Step-by-step notes on a 79-residue minibinder for a DUF4878 domain-containing protein

Target, DUF4878 domain-containing protein: MDMILAKGIGSKILITIATSLLFYWIYTAAKLIISARGINPLIKQFFTQVASGRIDAAYLLTTKAYRQHINRQQFIRFLAGLQLNKYRNLKSGRPRIQEGQVILMVKLKSETGDELQLDFTFTKVEEVWKIERIAKLKT
Starting binder: SEEEAESLIERLQSYANKPMSKEEAKKLYDELTEIFGEDQMAEAREAVKNGASRVVFEYDETLFLVEGDIVKRLLELVQ

This is the structural model for those sequences.
Amino acid sequence: MDMILAKGIGSKILITIATSLLFYWIYTAAKLIISARGINPLIKQFFTQVASGRIDAAYLLTTKAYRQHINRQQFIRFLAGLQLNKYRNLKSGRPRIQEGQVILMVKLKSETGDELQLDFTFTKVEEVWKIERIAKLKT
Amino acid sequence: SEEEAESLIERLQSYANKPMSKEEAKKLYDELTEIFGEDQMAEAREAVKNGASRVVFEYDETLFLVEGDIVKRLLELVQ
């Protein structure tokens, strides 16, 4: 096999592989971004339920897996420990996509400038976005 | 813009410490409706009717949490 011809074939194979991976990456990212449009309404719904005192409704926005290891009373104690009543604003950061889940930091601010950062993980269950994890980030 | 939404919410919250005239309430209501939309104002009205301690307003990626009493006063003045 001519060394020049072998080099040309290898380059075409590499370009084809790279193009296919790029298309796959773009396709999967676009699919998740389009699907993740339900994340902002879910965040709004969650905090609306908590702000209205409807904790059971907020709890049902989590996945079954979450509820299997965090019971209702643990969930209530977690929310109470956040002292959400002192915060006046919250803003969602840019979502990160990881292994079919969406990870989103939510920053809450009080009137006095105190900040609370919560890390949300979302997963799609039967075409519906649910909260898989809520973690308090330091400070 | 988000800056307009934030300024408007801050203006609404300022009435926690001062009286609100009917004229001020009507102007503020119209501005809130323009920025947040009629659907959100309907949601706020329903939340106040149901006794919510805080009302949520959304603009883009930001949620504003406003004391229900302030929103209730606003809505009572504009009817």
């Amino acid at each position: 096999m001519d060394m020049i011809l072998a080099k040309g074939i290898g380059s075409k194979i590499l370009i084809t592989i790279a193009t296919s991976l790029l298309f796959y990456w773009i396709y999967t990212a676009a699919k998740l971004i389009i699907s993740a449009r339900g994340i902002n309404p879910l965040i709004k719904q969650f905090f609306t339920q908590v702000a209205s005192g409807r904790i059971d409704a907020a709890y049902l926005l989590t996945t079954k897996a979450y509820r299997q290891h965090i019971n209702r009373q643990q969930f209530i104690r977690f929310l109470a420990g956040l002292q959400l009543n002192k915060y006046r604003n919250l803003k969602s950061g840019r979502p990160r996509i990881q292994e079919g889940q969406v990870i989103l930091m939510v920053k809450l601010k009080s009137e006095t400038g105190d900040e609370l950062q919560l890390d949300f993980t979302f997963t799609k269950v039967e075409e519906v976005w649910k909260i898989e994890r809520i973690a308090k980030l330091k400070t | 813009s988000e800056e307009e939404a934030e300024s408007l919410i801050e203006r609404l919250q300022s009435y926690a410490n001062k009286p609100m005239s009917k004229e001020e309430a009507k102007k503020l209501y119209d501005e809130l409706t323009e920025i947040f939309g009629e659907d959100q104002m309907a949601e706020a009205r329903e939340a106040v009717k149901n006794g919510a301690s805080r009302v949520v307003f959304e603009y883009d990626e930001t949620l504003f949490l406003v004391e229900g009493d302030i929103v209730k006063r606003l809505l009572e003045l504009v009817q």

Every structure, contact and outcome below is a model's prediction, not a laboratory measurement.

1. Step 1 puts two mutations into the starting design, Q13K and R54G. Together they are expected to hurt, so the starting design remains the running best. Gln13, on the binder's helix 1, only grazes the target's Arg88. Arg54, on strand 1, does more: its side chain hydrogen-bonds to the backbone of the target's Leu84, Asn85 and Tyr87 and lies against Asn85. The altered binder has no dependable modelled placement, so its contacts can't be read. A likely reason is that glycine has no side chain to replace those hydrogen bonds.

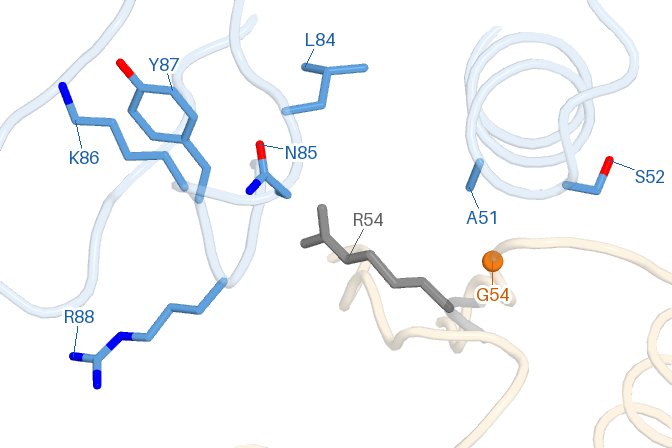
Close-up of R54G, with the old side chain in gray, the new one in orange and target residues including Leu84, Asn85 and Tyr87 in blue. Only one of the repeated predictions is pictured each time, with dashes for its possible hydrogen bonds; the description keeps to bonds found in a majority of the models.

2. Step 2 also starts from the original design and makes A16E on helix 1 and L65F on strand 2. This pair is expected to help greatly, and both mutations are carried forward. Position 16 has no steady target contact before or after. At position 65, leucine touches only the target's Arg88, while phenylalanine reaches Phe47, Arg88, Asn89 and Leu90. The backbone hydrogen bonds with Arg88 stay. The larger aromatic ring probably covers more of this mostly greasy patch, though A16E is not tested alone.

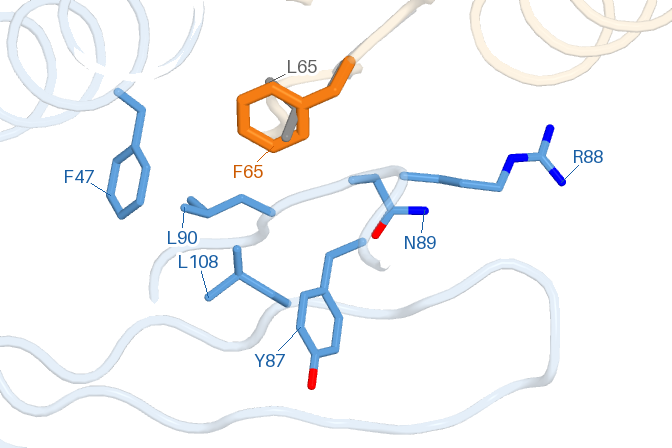
Close-up of L65F beside the target's Phe47, Arg88, Asn89 and Leu90.

3. Step 3 combines A52L, in a binder loop, with F65L, which restores the original leucine on strand 2. The pair is expected to hurt badly and is dropped. In the running best, Ala52 sits against the target's Ser52, and Phe65 covers Phe47, Arg88, Asn89 and Leu90. The model finds no reliable placement for the new version. Leucine is smaller than phenylalanine and probably fills the patch less well, but the bulkier residue at 52 may share the blame.

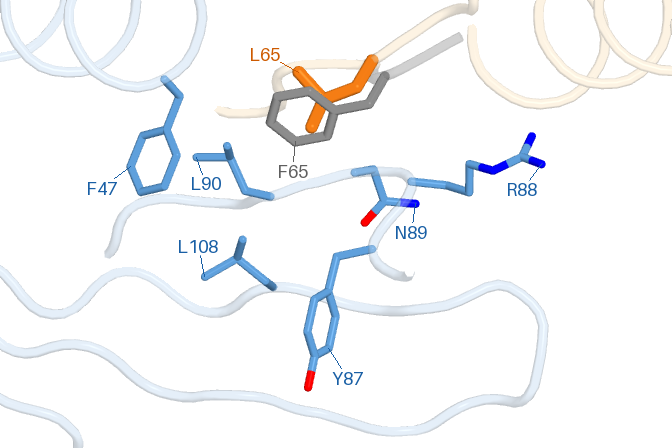
Close-up of F65L with the target's Phe47, Arg88, Asn89 and Leu90.

4. In step 4 the mutations are E58L on strand 1 and F65V on strand 2. They are expected to hurt badly, and the running best stands. Glu58 lies against the target's Lys44 and forms a salt bridge with it; Phe65 holds its four-residue patch. With both changed, the binder's position is no longer predicted with confidence. Leucine cannot pair with a lysine's charge, and valine is much smaller than phenylalanine, so either loss could matter.

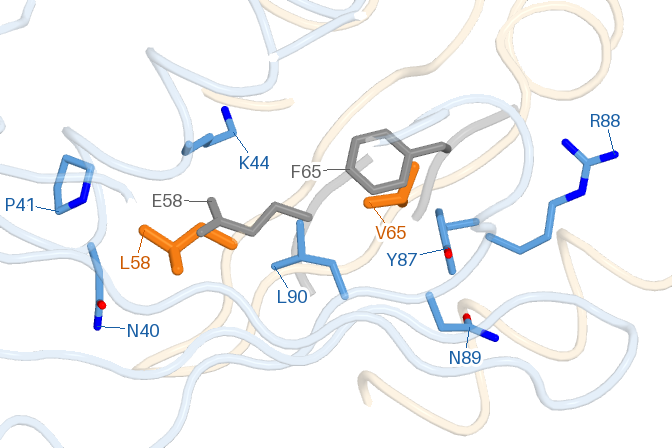
Close-up of F65V and E58L, with the target's Lys44, Arg88, Asn89 and Leu90 among the residues drawn.

5. Step 5 changes two loop residues, S53P and E61T. The combination is expected to help, and it becomes the running best. The side chain of Ser53 hydrogen-bonds to the backbone of the target's Ala51; Pro53 gives that up and rests on Ser52 instead. Glu61 makes only glancing contact with the target, whereas Thr61 forms a backbone-to-backbone hydrogen bond with Ser92. Proline's stiffness may suit the loop, but the two effects cannot be separated.

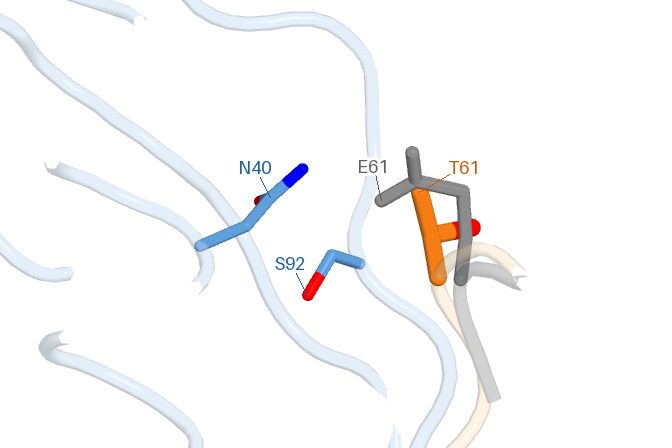
Close-up of E61T near the target's Asn40 and Ser92.

6. Step 6 tries T61F in the loop and F65Y on strand 2. The expected effect is a large loss, so neither is kept. Phe61 keeps the backbone hydrogen bond with the target's Ser92 and gains contact with Asn40. Tyr65 keeps its backbone bonds to Arg88 and touches Ala51, but loses Phe47, Asn89 and Leu90. Tyrosine is aromatic too, so its added polar hydroxyl is a plausible culprit in this greasy spot.

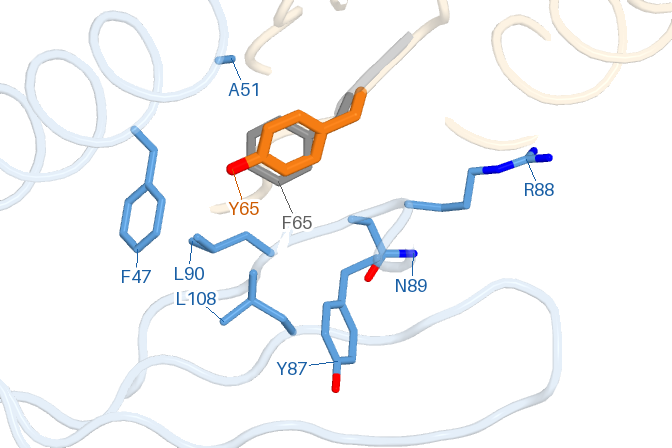
Close-up of F65Y with the target's Phe47, Ala51, Arg88, Asn89 and Leu90 among the residues drawn.

7. Step 7 alters two neighbors on strand 2, L63Q and F64N. It is expected to hurt badly, and the running best is unchanged. Leu63 packs against the target's Lys44 and Leu90 and shares backbone hydrogen bonds with Leu90, while Phe64 covers Asn89. The new pair leaves the model without a trustworthy pose. Both replacements swap a greasy side chain for a polar one, which probably weakens the packing.

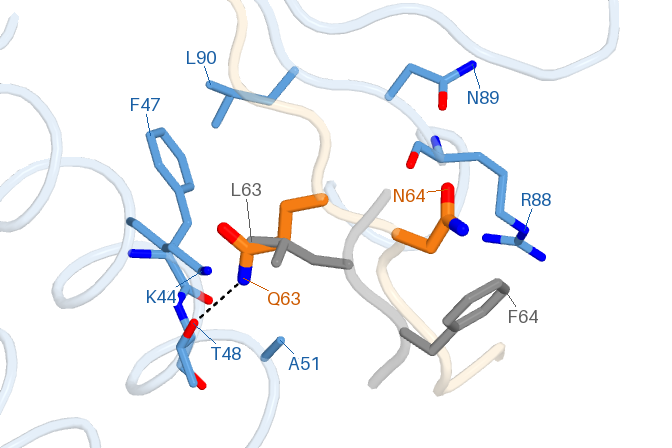
Close-up of L63Q and F64N, with the target's Lys44, Asn89 and Leu90 among the residues drawn.

8. Step 8 enlarges two side chains, V56I on strand 1 and L63W on strand 2. These mutations are expected to hurt badly and are set aside, even though the new residues touch more of the target. Ile56 adds Lys44 and Phe47 to valine's contact with Thr48, and Trp63 adds Asn40 to leucine's contacts. Elsewhere, though, Glu58 loses its salt bridge with Lys44, and Ala52 comes away from Ser52. The extra bulk may be displacing these neighbors.

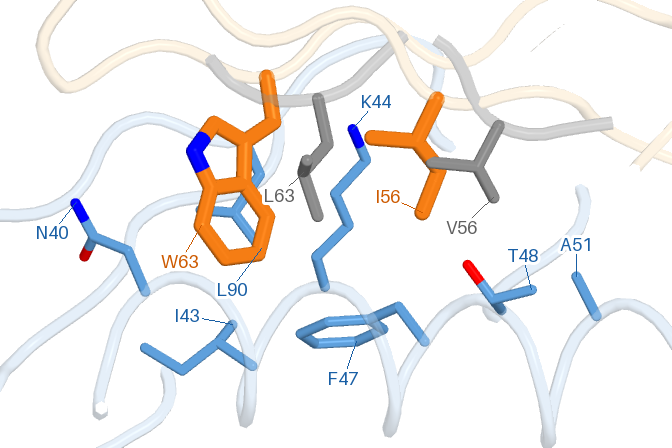
Close-up of L63W and V56I, with the target's Asn40, Lys44, Phe47, Thr48 and Leu90 among the residues drawn.

9. Step 9 makes V56H on strand 1 and F65M on strand 2. It, too, is expected to hurt badly, leaving the running best in place. Val56 packs on the target's Thr48, and Phe65 on Phe47, Arg88, Asn89 and Leu90. No confident arrangement is predicted for the mutant. Methionine is greasy but lacks a flat ring, and histidine is more polar than valine; either could weaken the fit.

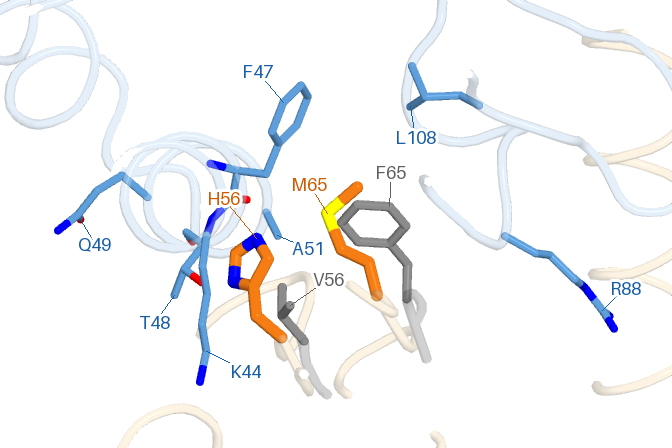
Close-up of F65M and V56H laid onto the earlier design's pose, with the target's Phe47, Thr48 and Arg88 among the residues drawn.

10. Step 10 trims both strand 2 aromatics, F64L and F65V. The model expects this to hurt badly, and both are discarded. Leu64 still covers the target's Asn89. Val65 keeps Arg88 but loses Phe47, Asn89 and Leu90, probably because it is too small to reach them. Glu6 gains a salt bridge with Lys91, yet Arg54 loses its hydrogen bonds to the backbone of Leu84 and Tyr87, and Val56 leaves Thr48.

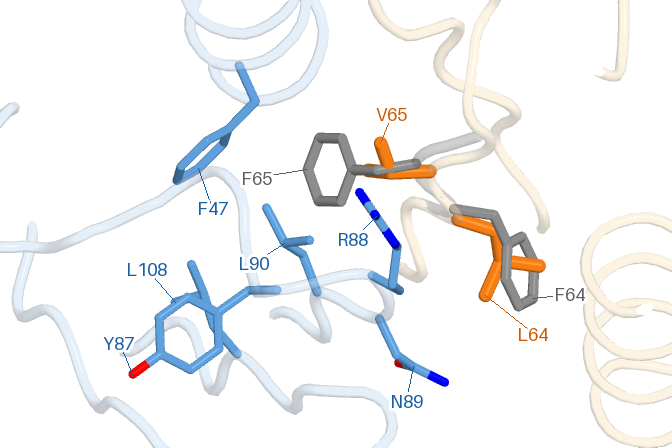
Close-up of F65V and F64L with the target's Phe47, Arg88, Asn89 and Leu90 among the residues drawn.

11. Step 11 pairs R54M on strand 1 with L63E on strand 2. The two are expected to hurt badly, so the running best holds. Arg54 hydrogen-bonds through its side chain to the backbone of the target's Leu84 and Tyr87, and Leu63 packs on Lys44 and Leu90. The changed binder has no pose worth reading. Methionine cannot form arginine's hydrogen bonds, and a charged glutamate probably sits poorly against Leu90, even with Lys44 nearby.

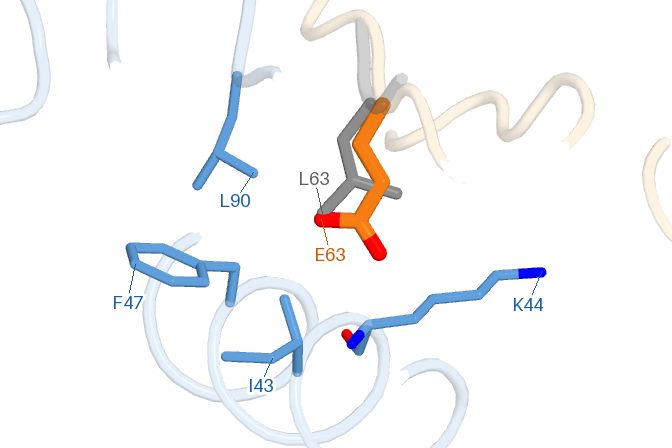
Close-up of L63E laid onto the earlier design's pose, with the target's Ile43, Lys44, Phe47 and Leu90.

12. Step 12 makes I9M on helix 1 and I70T on helix 4. The pair is expected to help, and it joins the running best. Neither position has a steady target contact before or after. Elsewhere, Glu6 gains a salt bridge with the target's Lys91, and Leu63 now also packs on Phe47. Those gains fit the better outcome, but the contacts do not show how these two mutations bring them about.

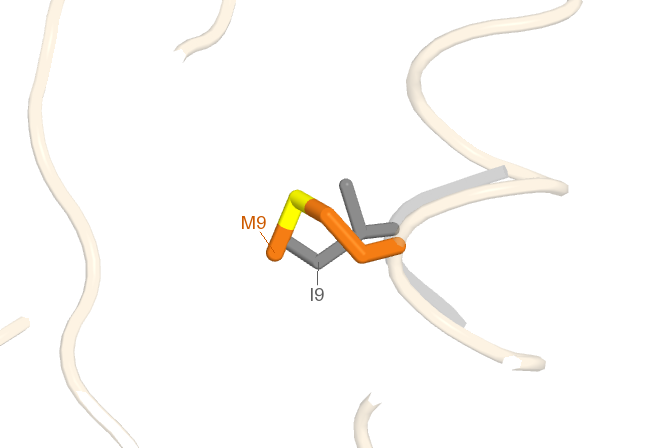
Close-up of I9M, where no target residue is close enough to be drawn.

13. Step 13 tests Q13M on helix 1 and F64Y on strand 2. It is expected to make no real difference, and the running best is kept. Gln13 now hydrogen-bonds to the target's Arg88 through both backbone and side chain; Met13 keeps only the packing. Tyr64 covers Asn89 just as phenylalanine does. The salt bridge from Glu6 to Lys91 also disappears. Why these losses cost so little is not clear from the contacts.

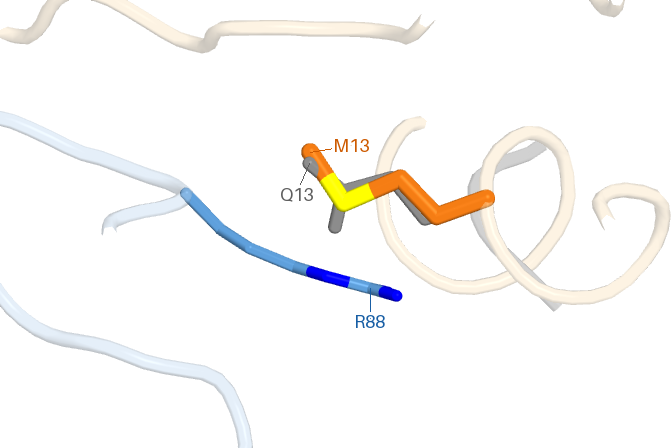
Close-up of Q13M beside the target's Arg88.

14. Step 14 brings in E43S on helix 3 and R54L on strand 1. A severe loss is expected to follow; in short, the pair hurts, and the running best stays. Glu43 forms a salt bridge with the target's Lys44, and Ser43 has no steady contact. Leu54 packs on Ala51 but loses arginine's hydrogen bonds to the backbone of Leu84 and Tyr87, its contact with Asn85 and the backbone bond with Ala51. Leucine's inability to hydrogen-bond through its side chain is one likely cause, and the lost charge at 43 another.

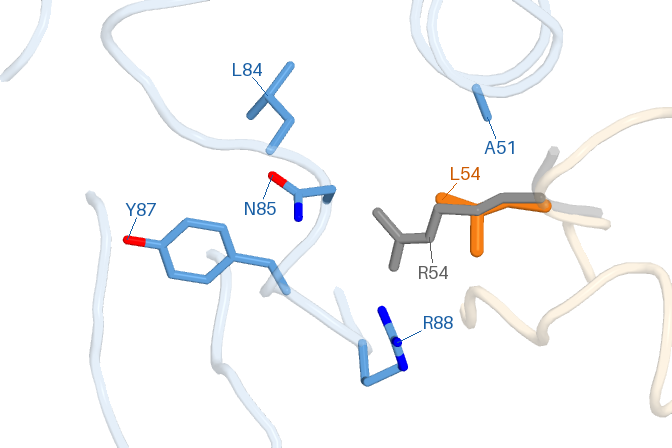
Close-up of R54L with the target's Ala51, Leu84, Asn85, Tyr87 and Arg88.

15. Step 15 joins Q13K on helix 1 with A52V in the loop. This is expected to hurt, though less than many other changes, and it is not adopted. Lys13 still packs on the target's Arg88, and its side chain hydrogen-bonds to Arg88's backbone and to Asn89. It also brings one positive charge near another, which probably offsets those bonds. Val52 keeps its contact with Ser52, while Thr62 loses its hold on Lys91.

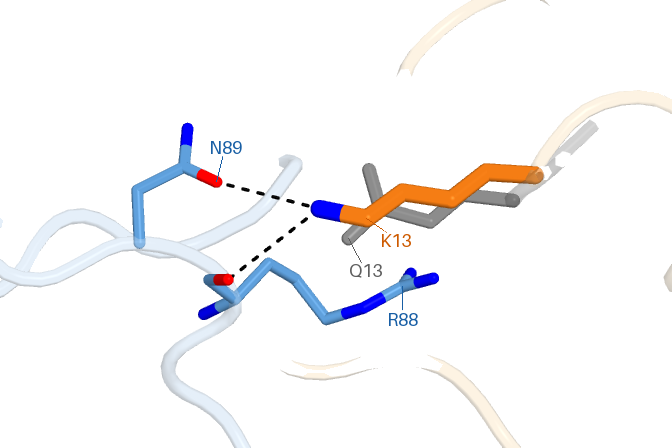
Close-up of Q13K with the target's Arg88 and Asn89.

16. Step 16 places E58Y on strand 1 and F65E on strand 2. The prediction is that they hurt badly, and the running best survives unchanged. Glu58 has its salt bridge with the target's Lys44, and Phe65 its broad contact with Phe47, Arg88, Asn89 and Leu90. The model cannot settle on a placement once both are replaced. Tyrosine lacks the negative charge, and glutamate, despite Arg88 nearby, is probably too polar for Phe47 and Leu90.

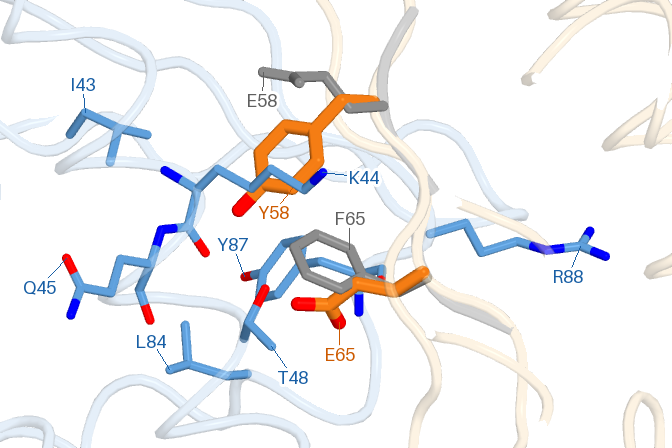
Close-up of F65E and E58Y laid onto the earlier design's pose, with the target's Lys44, Thr48 and Arg88 among the residues drawn.

17. Step 17 consists of E2Q on helix 1 and L63F on strand 2. It is expected to hurt badly, and the running best does not move. Glu2 merely grazes the target's Lys91, and Gln2 has no steady contact. Phe63 keeps Lys44, Leu90 and the backbone hydrogen bonds, but trades Phe47 for Ile43. Gln13 also loses its side-chain hydrogen bond to Arg88. The larger ring may fit less neatly than leucine.

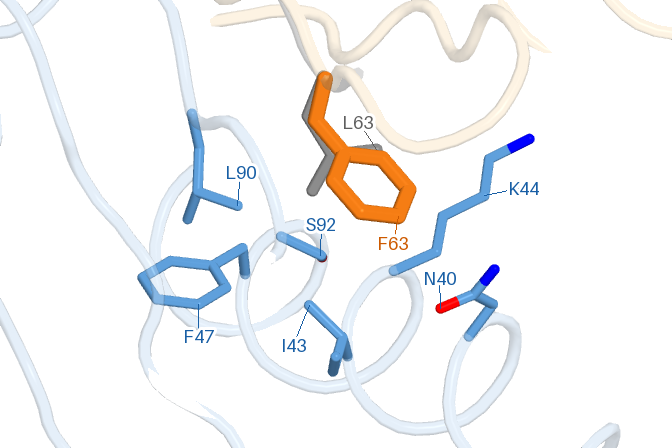
Close-up of L63F with the target's Ile43, Lys44, Phe47 and Leu90 among the residues drawn.

18. Step 18 introduces S14P on helix 1 and L63H on strand 2. Both together are expected to hurt badly, so they go no further. Ser14 has only slight contact with the target's Arg88, while Leu63 packs on Lys44, Phe47 and Leu90. The mutant yields no confident pose to compare. Proline tends to disrupt helices, and histidine is more polar than leucine, so either change could be responsible.

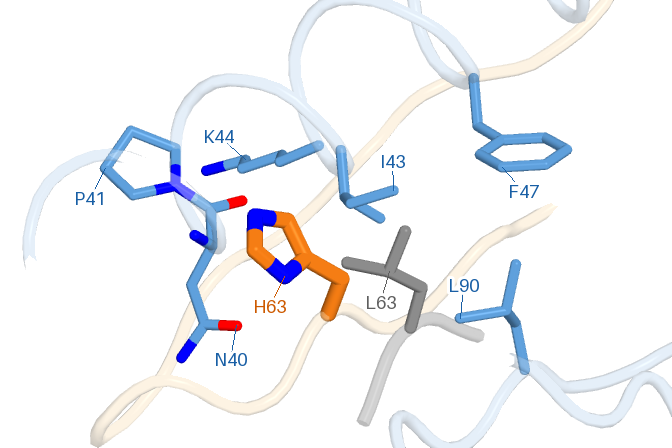
Close-up of L63H laid onto the earlier design's pose, with the target's Lys44, Phe47 and Leu90 among the residues drawn.

19. Step 19 combines E58S on strand 1 with L63N on strand 2. The outcome is expected to be a large loss: the pair hurts, and the running best is retained. Glu58 gives up its salt bridge with the target's Lys44, and Leu63 its packing on Lys44, Phe47 and Leu90. Nothing reliable can be said about the mutant's contacts. Serine has no charge to offer Lys44, and asparagine is probably too small and polar to replace leucine.

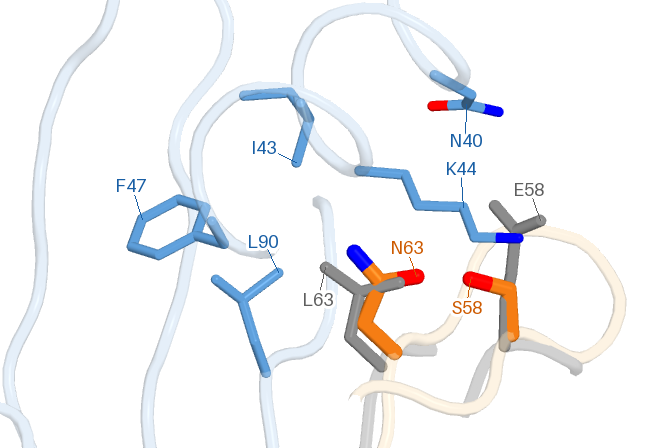
Close-up of L63N and E58S laid onto the earlier design's pose, with the target's Lys44, Phe47 and Leu90 among the residues drawn.

The overall best is the design from step 12, which carries A16E, L65F, S53P, E61T, I9M and I70T. It is predicted to be far better than the starting design.

Final binder: SEEEAESLMERLQSYENKPMSKEEAKKLYDELTEIFGEDQMAEAREAVKNGAPRVVFEYDTTLFFVEGDTVKRLLELVQ

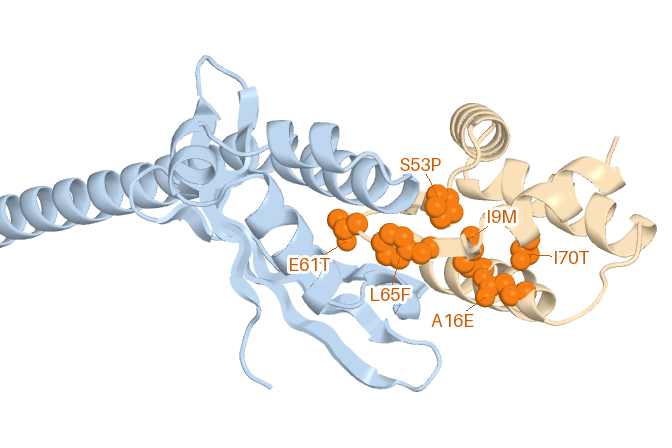
The whole final complex, with the target in pale blue, the binder in pale orange and the side chains that differ from the start as orange spheres.

What this target wants from a binder, as far as the predictions go, is a greasy strand flanked by well-placed charges. Since every step changes two residues, these lessons describe patterns, not isolated effects.

The center is binder strand 2, which hydrogen-bonds through its backbone to the target's Arg88 and Leu90. Position 65 favors phenylalanine, which spans Phe47, Arg88, Asn89 and Leu90; leucine, valine, methionine, tyrosine and glutamate all appear in losing pairs. Position 63 favors leucine. Polar, charged and larger aromatic replacements there all accompany large losses. Position 64 seems more tolerant of an aromatic swap, since tyrosine comes through without a clear penalty.

Around that center, the predictions favor glutamate at 58 to pair with the target's Lys44, with Glu43 as a second partner. Arginine at 54 suits the exposed backbone of Leu84 and Tyr87, and no greasy or missing side chain tried there holds up. Small residues look safest at 56 and 52, valine and alanine respectively. Near Arg88, position 13 does better without a positive charge: both pairs containing lysine are expected to hurt.

The things to avoid are polar groups in the greasy center, extra bulk at 63, and the loss of the charges facing Lys44. The helix mutations that come with gains, at 9, 16 and 70, touch nothing on the target, so they offer no contact rule to copy.